User: The target is methylated-DNA--protein-cysteine methyltransferase from Corynebacterium callunae.

Target sequence: MEELDFMVLSLVDAIPPGRVATYGDIAALAGTGPRQVGRIMAEKGQLSNWWRVVRFDGGSQVAAAAKLKWESEGIAHSTGRNPKVRMQSHRLSETELLSLSVY

Starting nanobody, numbered sequentially: QVQLVESGGGLVQPGGSLRLSCAASGSISGILLMGWYRQAPGEQRESVASMFSVGRIRYADSVKGRFTISRDNAKNTVALQMNSLKPEDTAVYYCHARIRRGFRLVDYWGQGTQVTVSS

A model of the two together, with the target as the first chain:
């Protein structure tokens, strides 16, 4: 596993249960771009707590599968066919993002 | 490995200005962010300002509009311009860097520089 891939997956796993971050949030912490985080999550995301990473608006390419995980962790989301996480309630603040680490 | 050296602290009157500087040296490839924390006596250390290598900048609400973080890429130096200083800004200010070392994130801290804002 390449160092960047490991770093991204490890940062995703550091997100506390019930909370989410955006692709851009993880990218900033890992020193890369959101598109690269998206590629890593598409290829290897199943090795991580992948439902805790969402688009800026709270959406997910795999929202139906993610919804099951969101519900198990009390992550509020919109109703309907394309549910979106209630980001104001669940997105890590900037201070909380800075506290994430990989040891 | 990595040394962080702060400078620019001192005593200043309320409403005054100071500029802190921090230079990183040693094995400095892989810096993901640099920034400033502060700690007053009896308080927890708090983040003041951070600059990510990807260009994202963050300030604590208490300093927004008064403090400006900037970077000199050629020297791996970050500065904190502190304007409109208040007595509550009195603290030891620490330079912080987070660096990716292979599969780990490692945090480095400077020794701290005292800033005192008093009449």
């Amino acid at each position: 596993m390449e160092e960047l891939d490991f770093m991204v997956l490890s940062l995703v796993d550091a997100i506390p249960p019930g909370r989410v971050a955006t692709y851009g949030d993880i990218a900033a912490l890992a020193g890369t771009g959101p598109r690269q985080v998206g590629r890593i999550m598409a290829e290897k995301g199943q090795l991580s707590n992948w439902w805790r990473v969402v688009r800026f608006d709270g959406g997910s390419q795999v929202a139906a599968a993610a919804k099951l995980k969101w519900e198990s962790e009390g992550i509020a989301h919109s109703t309907g066919r394309n549910p979106k996480v209630r980001m104001q309630s669940h997105r890590l603040s900037e201070t909380e993002l800075l506290s994430l680490s990989v040891y | 490995q990595v040394q962080l050296v702060e400078s620019g602290g001192g005593l200043v009157q309320p409403g005054g200005s100071l500029r802190l500087s921090c230079a990183a040296s040693g094995s400095i490839s892989g810096i993901l962010l640099m920034g400033w924390y502060r700690q007053a006596p009896g308080e927890q250390r708090e983040s003041v300002a951070s600059m990510f290598s990807v260009g994202r900048i963050r300030y604590a609400d208490s300093v927004k509009g008064r403090f400006t973080i900037s970077r000199d890429n050629a020297k791996n130096t970050v500065a904190l311009q502190m304007n409109s200083l208040k007595p509550e800004d009195t603290a030891v200010y620490y330079c912080h860097a987070r660096i990716r070392r292979g599969f780990r994130l490692v945090d480095y801290w400077g020794q701290g520089t005292q800033v005192t804002v008093s009449s």

Expert: All structures and binding changes here are a computational model's predictions, not observations.

User: The first variant is Val54→Ile + Phe103→Leu + Leu105→Asn. On the target, Val54 touches Ala28 and Gly31, Phe103 touches Glu3 and Phe6, and Leu105 touches Met7, Ser101 and Val102. True or false: it binds less well than the starting design.

Expert: True, predicted binding is far weaker, with no reliable pose. Putting polar Asn against a greasy patch may hurt, but the edits cannot be separated.

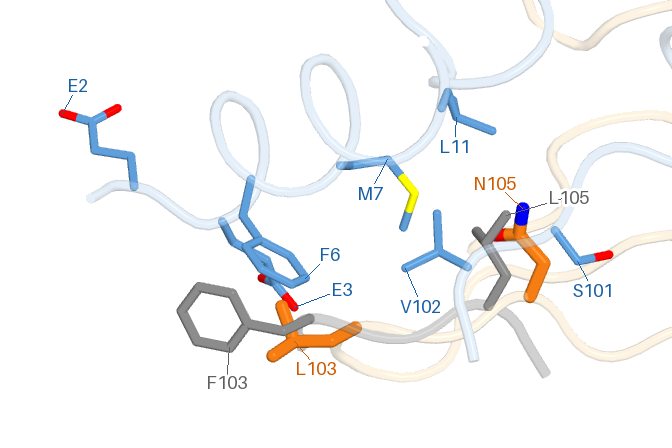
Phe103→Leu and Leu105→Asn near target Phe6, Met7 and Val102, with old side chains gray, new ones orange and the target blue. These views use one predicted model apiece and draw its polar contacts as dashes; a bond that most other predictions lack is treated as absent in the text.

User: Next is Ile28→Thr + Arg98→Lys + Phe103→Trp. Ile28 has no steady contact, Arg98 hydrogen-bonds to the target's Leu100 backbone, and Phe103 meets target Glu3 and Phe6. Could this loosen the grip?

Expert: No, the predicted grip tightens, and this becomes the parent. Lys98 lies against target Leu29 and Leu98, hydrogen-bonding to Ser101 and the Leu98 and Leu100 backbones. Trp103 adds a hydrogen bond to target Glu3, while Thr28 stays uninvolved. This variant alone cannot assign credit.

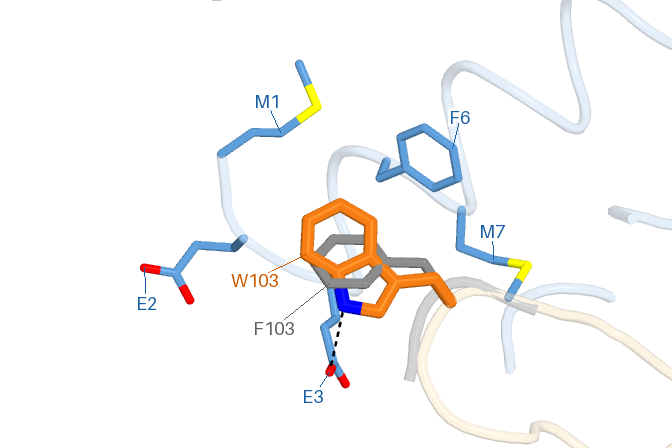
Phe103→Trp beside target Glu3 and Phe6.

User: Leu105 touches target Met7 and Val102, pairing backbones with the latter. Does Leu105→Tyr improve affinity?

Expert: No, predicted affinity is much poorer, and no convincing pose emerges. The ring is probably too bulky for this spot.

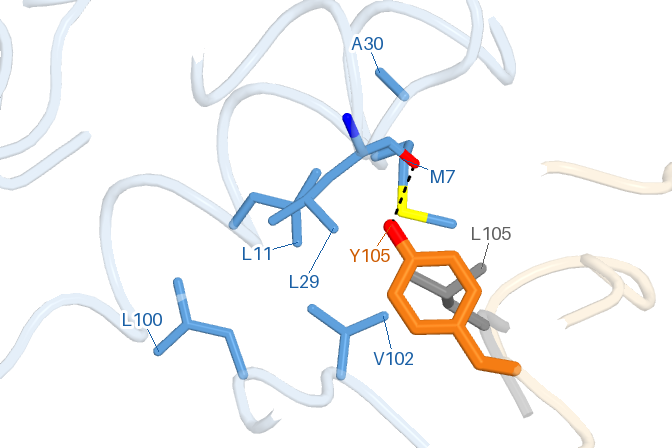
Leu105→Tyr among target Met7, Leu11, Leu29 and Val102.

User: Arg104 rests against target Tyr103. Is binding diminished with Arg104→Tyr?

Expert: No, it is predicted to be about the same. Tyr keeps that contact, suggesting the positive charge is dispensable. The parent stays.

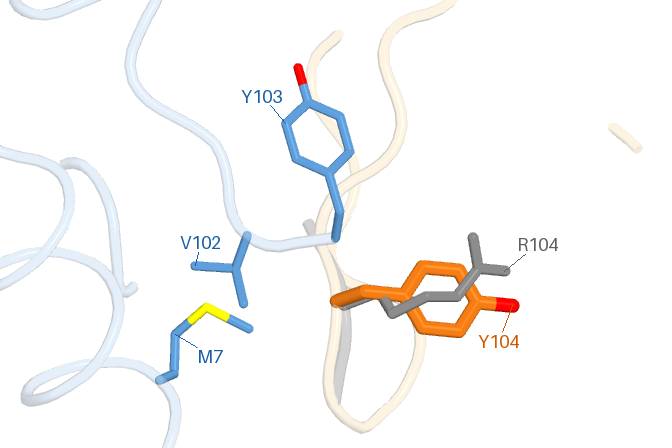
Arg104→Tyr beside target Tyr103.

User: Lys98 engages target Leu29, Leu98, Leu100 and Ser101. Evaluate Lys98→Arg: better, worse or equivalent?

Expert: Worse, by prediction. Arg keeps the backbone hydrogen bonds but loses the packing and the bond to target Ser101. This reversal isolates Lys as a contributor, perhaps because its compact tip fits better.

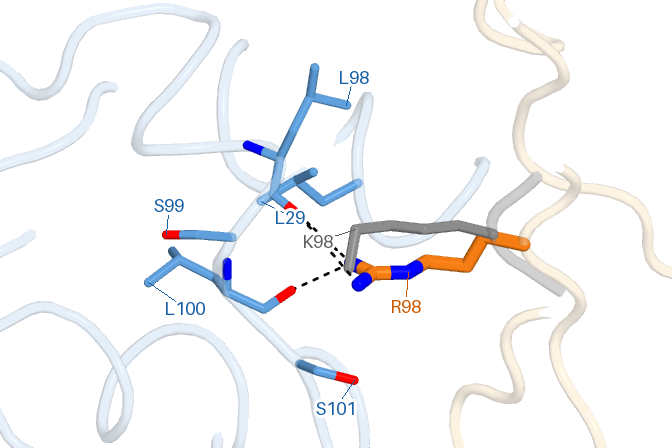
Lys98→Arg near target Leu29, Leu98, Leu100 and Ser101.

User: Leu32 contacts target Ala30. True or false: Leu32→Asp weakens binding.

Expert: True, modelled binding falls sharply. The nanobody docks differently, with Asp32 hydrogen-bonded to target Ser101. A carboxylate likely suits the original nonpolar contact poorly.

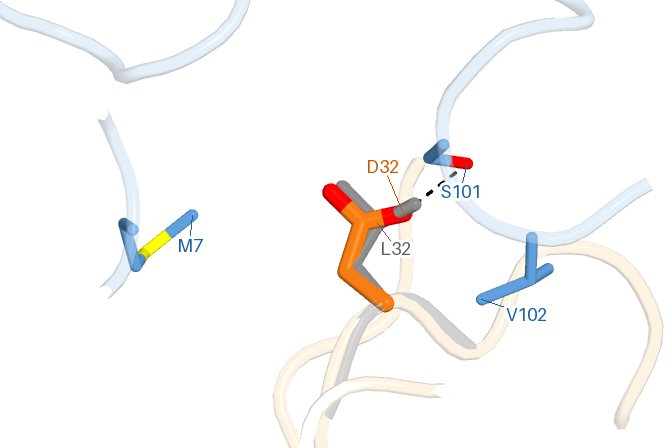
Leu32→Asp near target Ser101, with the old binder laid onto the new pose.

User: Ser50 sits against target Leu98. Could Ser50→Arg cost some grip?

Expert: Yes, the predicted grip loosens greatly, leaving no dependable pose. There is probably little room for a long, charged side chain.

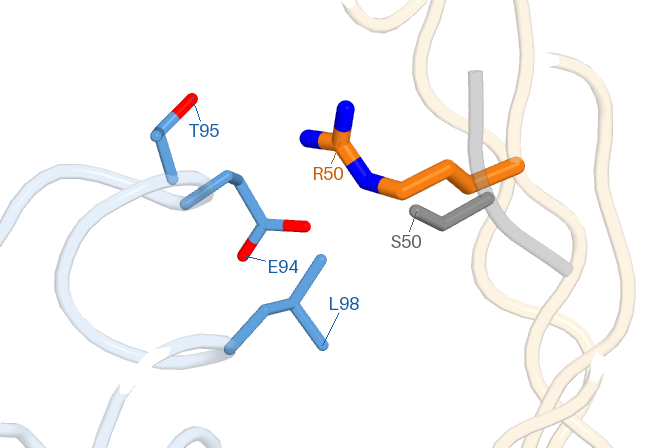
Ser50→Arg near target Glu94, Thr95 and Leu98.

User: On the target, Ser50 touches Leu98, Phe52 touches Ala28 and Leu98, and Arg104 touches Tyr103. Does Ser50→Asn + Phe52→Leu + Arg104→Gly give better affinity?

Expert: No, computed affinity is far poorer, without a credible pose. Disturbed packing around target Leu98 or a floppier CDR3 could each be responsible.

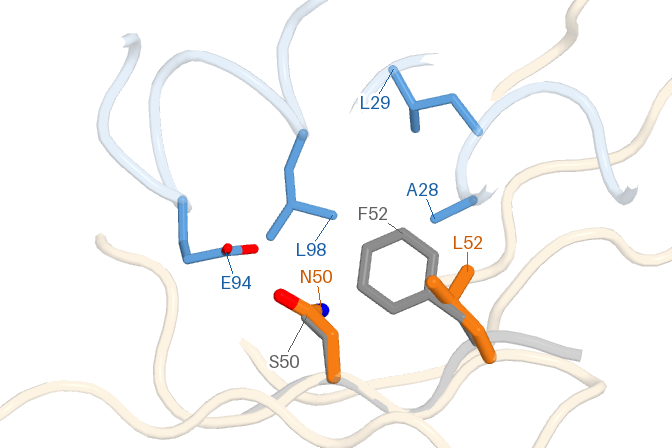
Phe52→Leu and Ser50→Asn near target Ala28 and Leu98, with the variant laid onto the parent's pose.

User: Arg58 meets target Glu94, Arg100 salt-bridges target Glu3 and touches Met7, and Leu105 contacts target Met7 and Val102. Is binding diminished with Arg58→Thr + Arg100→Phe + Leu105→Gly?

Expert: Yes, the prediction is greatly diminished binding and no settled pose. Losing a salt bridge and a hydrophobic side chain together may explain it.

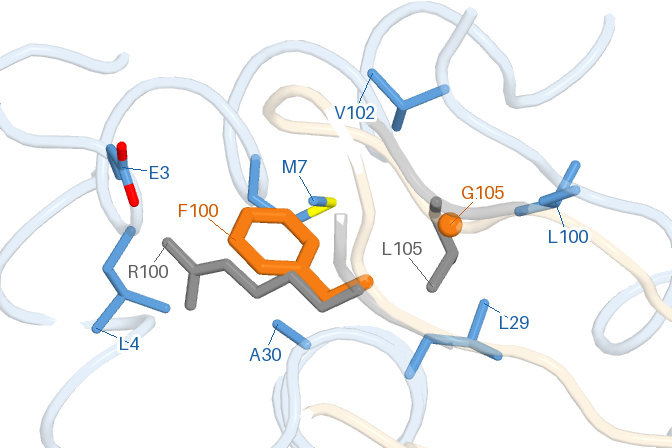
Arg100→Phe and Leu105→Gly near target Glu3, Met7 and Val102, with the variant laid onto the parent's pose.

User: Evaluate Arg100→Phe alone, given that Arg100 also hydrogen-bonds to the target's Glu3 backbone.

Expert: A much worse predicted binder, again lacking a reliable pose. This edit suffices for a large loss, plausibly because a rigid ring offers neither Arg's flexible reach nor its polar tip.

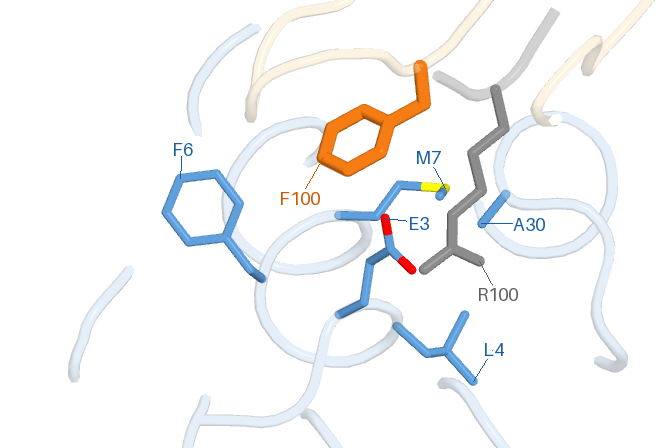
Arg100→Phe near target Glu3, Leu4 and Met7.

User: Back to Arg104, against target Tyr103. True or false: Arg104→Glu binds less well than the parent.

Expert: True, it is expected to bind less well. The contact survives, so packing does not explain the drop. Since neutral Tyr is tolerated, negative charge may be unwelcome near this acidic target.

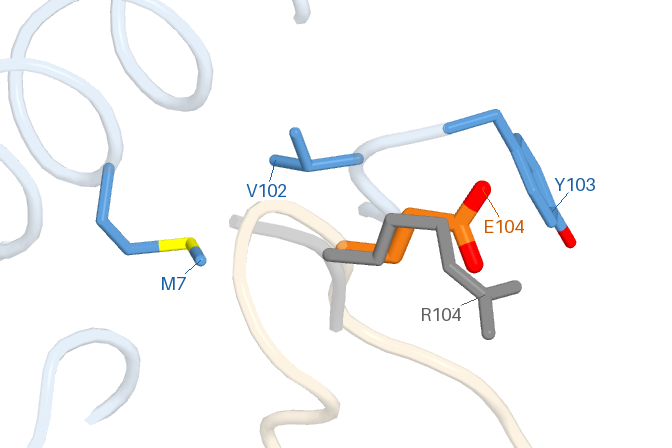
Arg104→Glu beside target Tyr103.

User: Thr28 has no steady contact, Val54 touches target Ala28 and Gly31, and Trp103 meets target Glu3 and Phe6. Could Thr28→Ile + Val54→Asn + Trp103→Leu loosen the grip?

Expert: Yes, the modelled grip loosens. Asn54 only grazes target Ala28, and Leu103 keeps its packing without the hydrogen bond. Lost nonpolar contact at binder position 54 is a plausible cause, though not isolated.

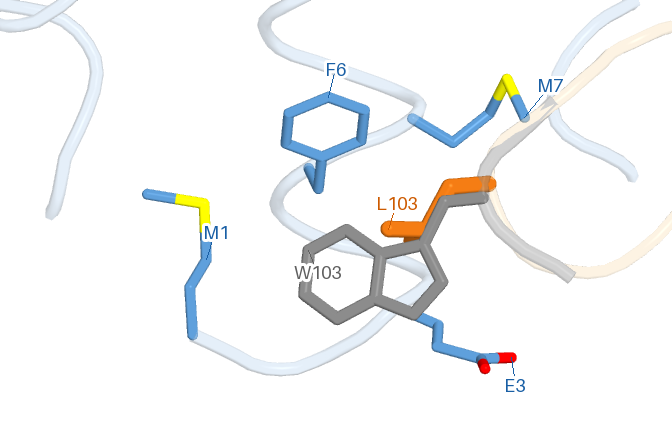
Trp103→Leu beside target Glu3 and Phe6.

User: Trp103 touches target Phe6 and hydrogen-bonds to Glu3. Does Trp103→Met improve affinity?

Expert: No, predicted affinity is about equal, so the parent stays. Met touches both residues without that bond, suggesting packing matters more here.

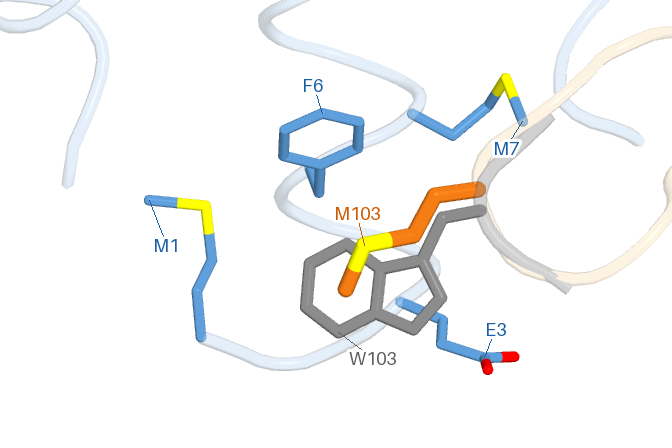
Trp103→Met beside target Glu3 and Phe6.

User: Phe52 spans target Ala28 and Leu98. Is binding diminished with Phe52→Ala?

Expert: Yes, predicted binding is diminished. The pose changes, bringing Ala52 against target Phe6. The ring probably helps hold the original orientation.

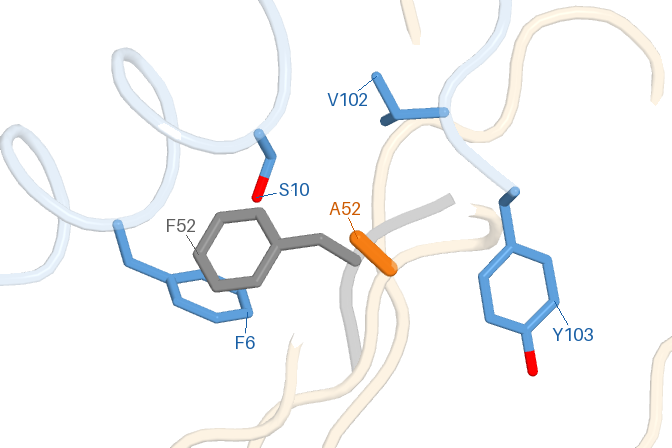
Phe52→Ala near target Phe6, with the old binder laid onto the new pose.

User: Gly102 only brushes target Glu3 and Met7. Evaluate Gly102→His.

Expert: Equivalent in the prediction, and not carried forward. His gains a hydrogen bond to target Glu3 as the binder's Trp103 loses its own, apparently an even trade.

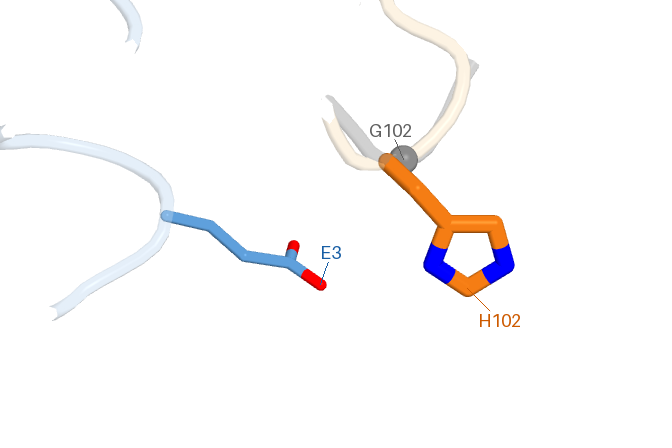
Gly102→His beside target Glu3.

User: Arg58 lies against target Glu94. True or false: Arg58→Tyr binds less well than the parent.

Expert: False; it is predicted to bind better and becomes the parent. Tyr58 covers target Glu94, Thr95 and Leu98. Arg formed no salt bridge here, so a broad ring likely uses this helix surface better.

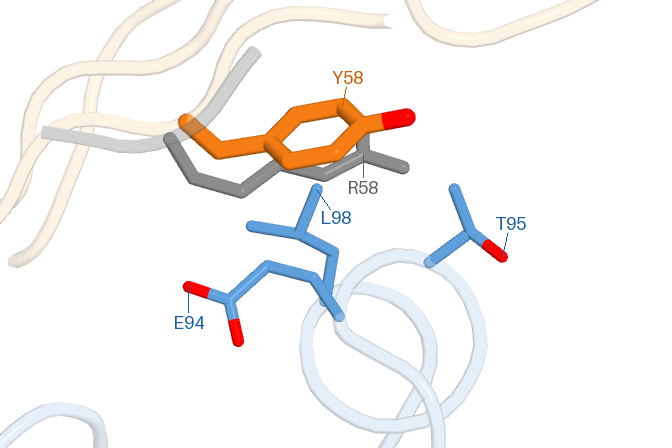
Arg58→Tyr against target Glu94, Thr95 and Leu98.

User: Leu32 now skims target Leu29, Ala30 and Gly31, Arg56 salt-bridges target Asp25 and Glu94, and Arg100 contacts target Glu3 and Met7. Could Leu32→Gly + Arg56→Tyr + Arg100→Tyr cost some grip?

Expert: Yes, the computed grip loosens drastically, with no trustworthy pose. Arg56's salt bridges are sacrificed and binder position 100 again receives a ring, but no single edit can be blamed.

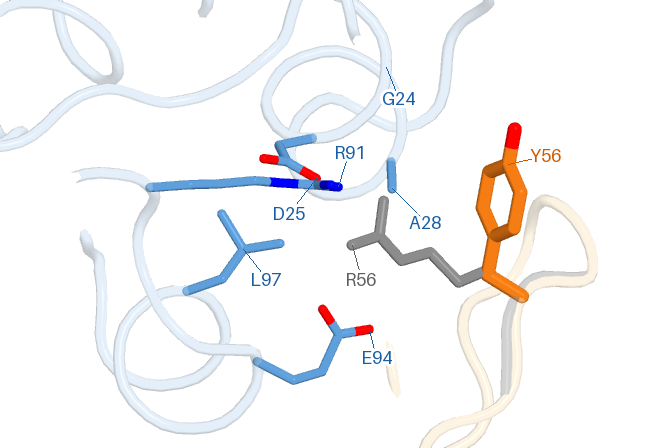
Arg56→Tyr near target Asp25, Arg91 and Glu94, with the variant laid onto the parent's pose.

User: Starting from that same light contact with target Leu29, Ala30 and Gly31, does Leu32→Val improve affinity?

Expert: Yes, predicted affinity is better, and the edit is kept. Val32 settles against target Gly31, while the binder's Leu105 shifts from target Met7 to Leu11 and Leu29. A shorter nonpolar side chain may let the loops seat more closely.

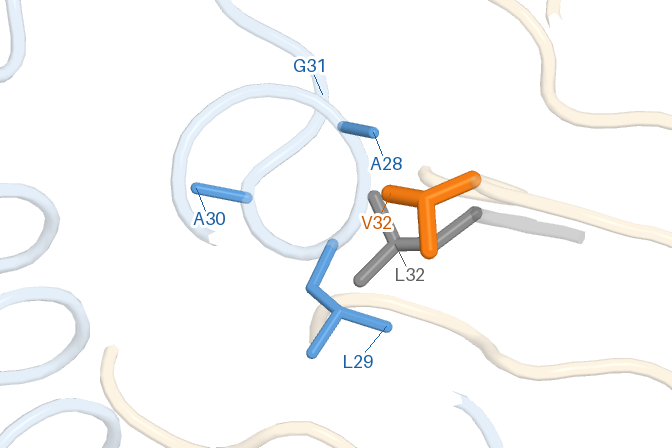
Leu32→Val beside target Leu29, Ala30 and Gly31.

User: Which design is best overall, and what does this target want?

Expert: That last variant, carrying Ile28→Thr + Leu32→Val + Arg58→Tyr + Arg98→Lys + Trp at 103 in place of Phe, has a confidently modelled interface and is predicted to bind far better than the start.

Final sequence: QVQLVESGGGLVQPGGSLRLSCAASGSTSGIVLMGWYRQAPGEQRESVASMFSVGRIYYADSVKGRFTISRDNAKNTVALQMNSLKPEDTAVYYCHAKIRRGWRLVDYWGQGTQVTVSS

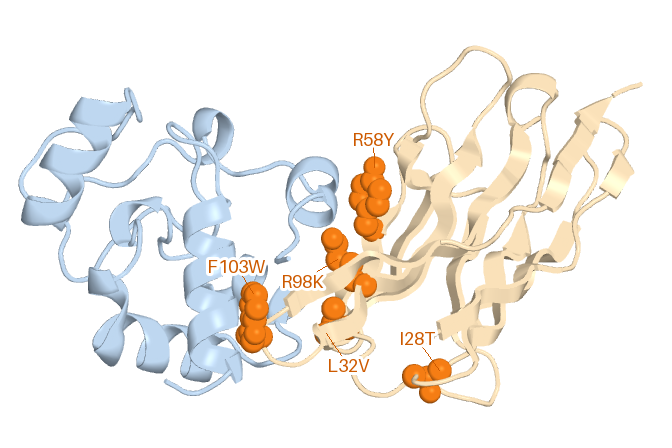
The final complex, with the target pale blue, the binder pale orange and side chains that differ from the start as orange spheres.

The predictions favor surrounding target Leu98 with the binder's Leu33, small Ser50 and aromatic Phe52 and Tyr58. Compact, nonpolar Val32 and Val54 suit the surface around target Gly31. Binder Arg56 pairs with target Asp25 and Glu94, though it is never changed alone.

In CDR3, they favor Lys98 for hydrogen bonds to the target's Leu98, Leu100 and Ser101, and Leu105 for hydrophobic packing and backbone pairing with target Val102. Arg100 is worth keeping, although it ends up against target Leu4 and Met7 without its salt bridge. Binder position 103 accepts Trp or Met, 104 accepts Arg or Tyr, and 102 accepts Gly or His.

On the binder, they disfavor acids at 32 and 104, Arg at 50 and 98, Ala at 52, and aromatic rings at 100 and 105.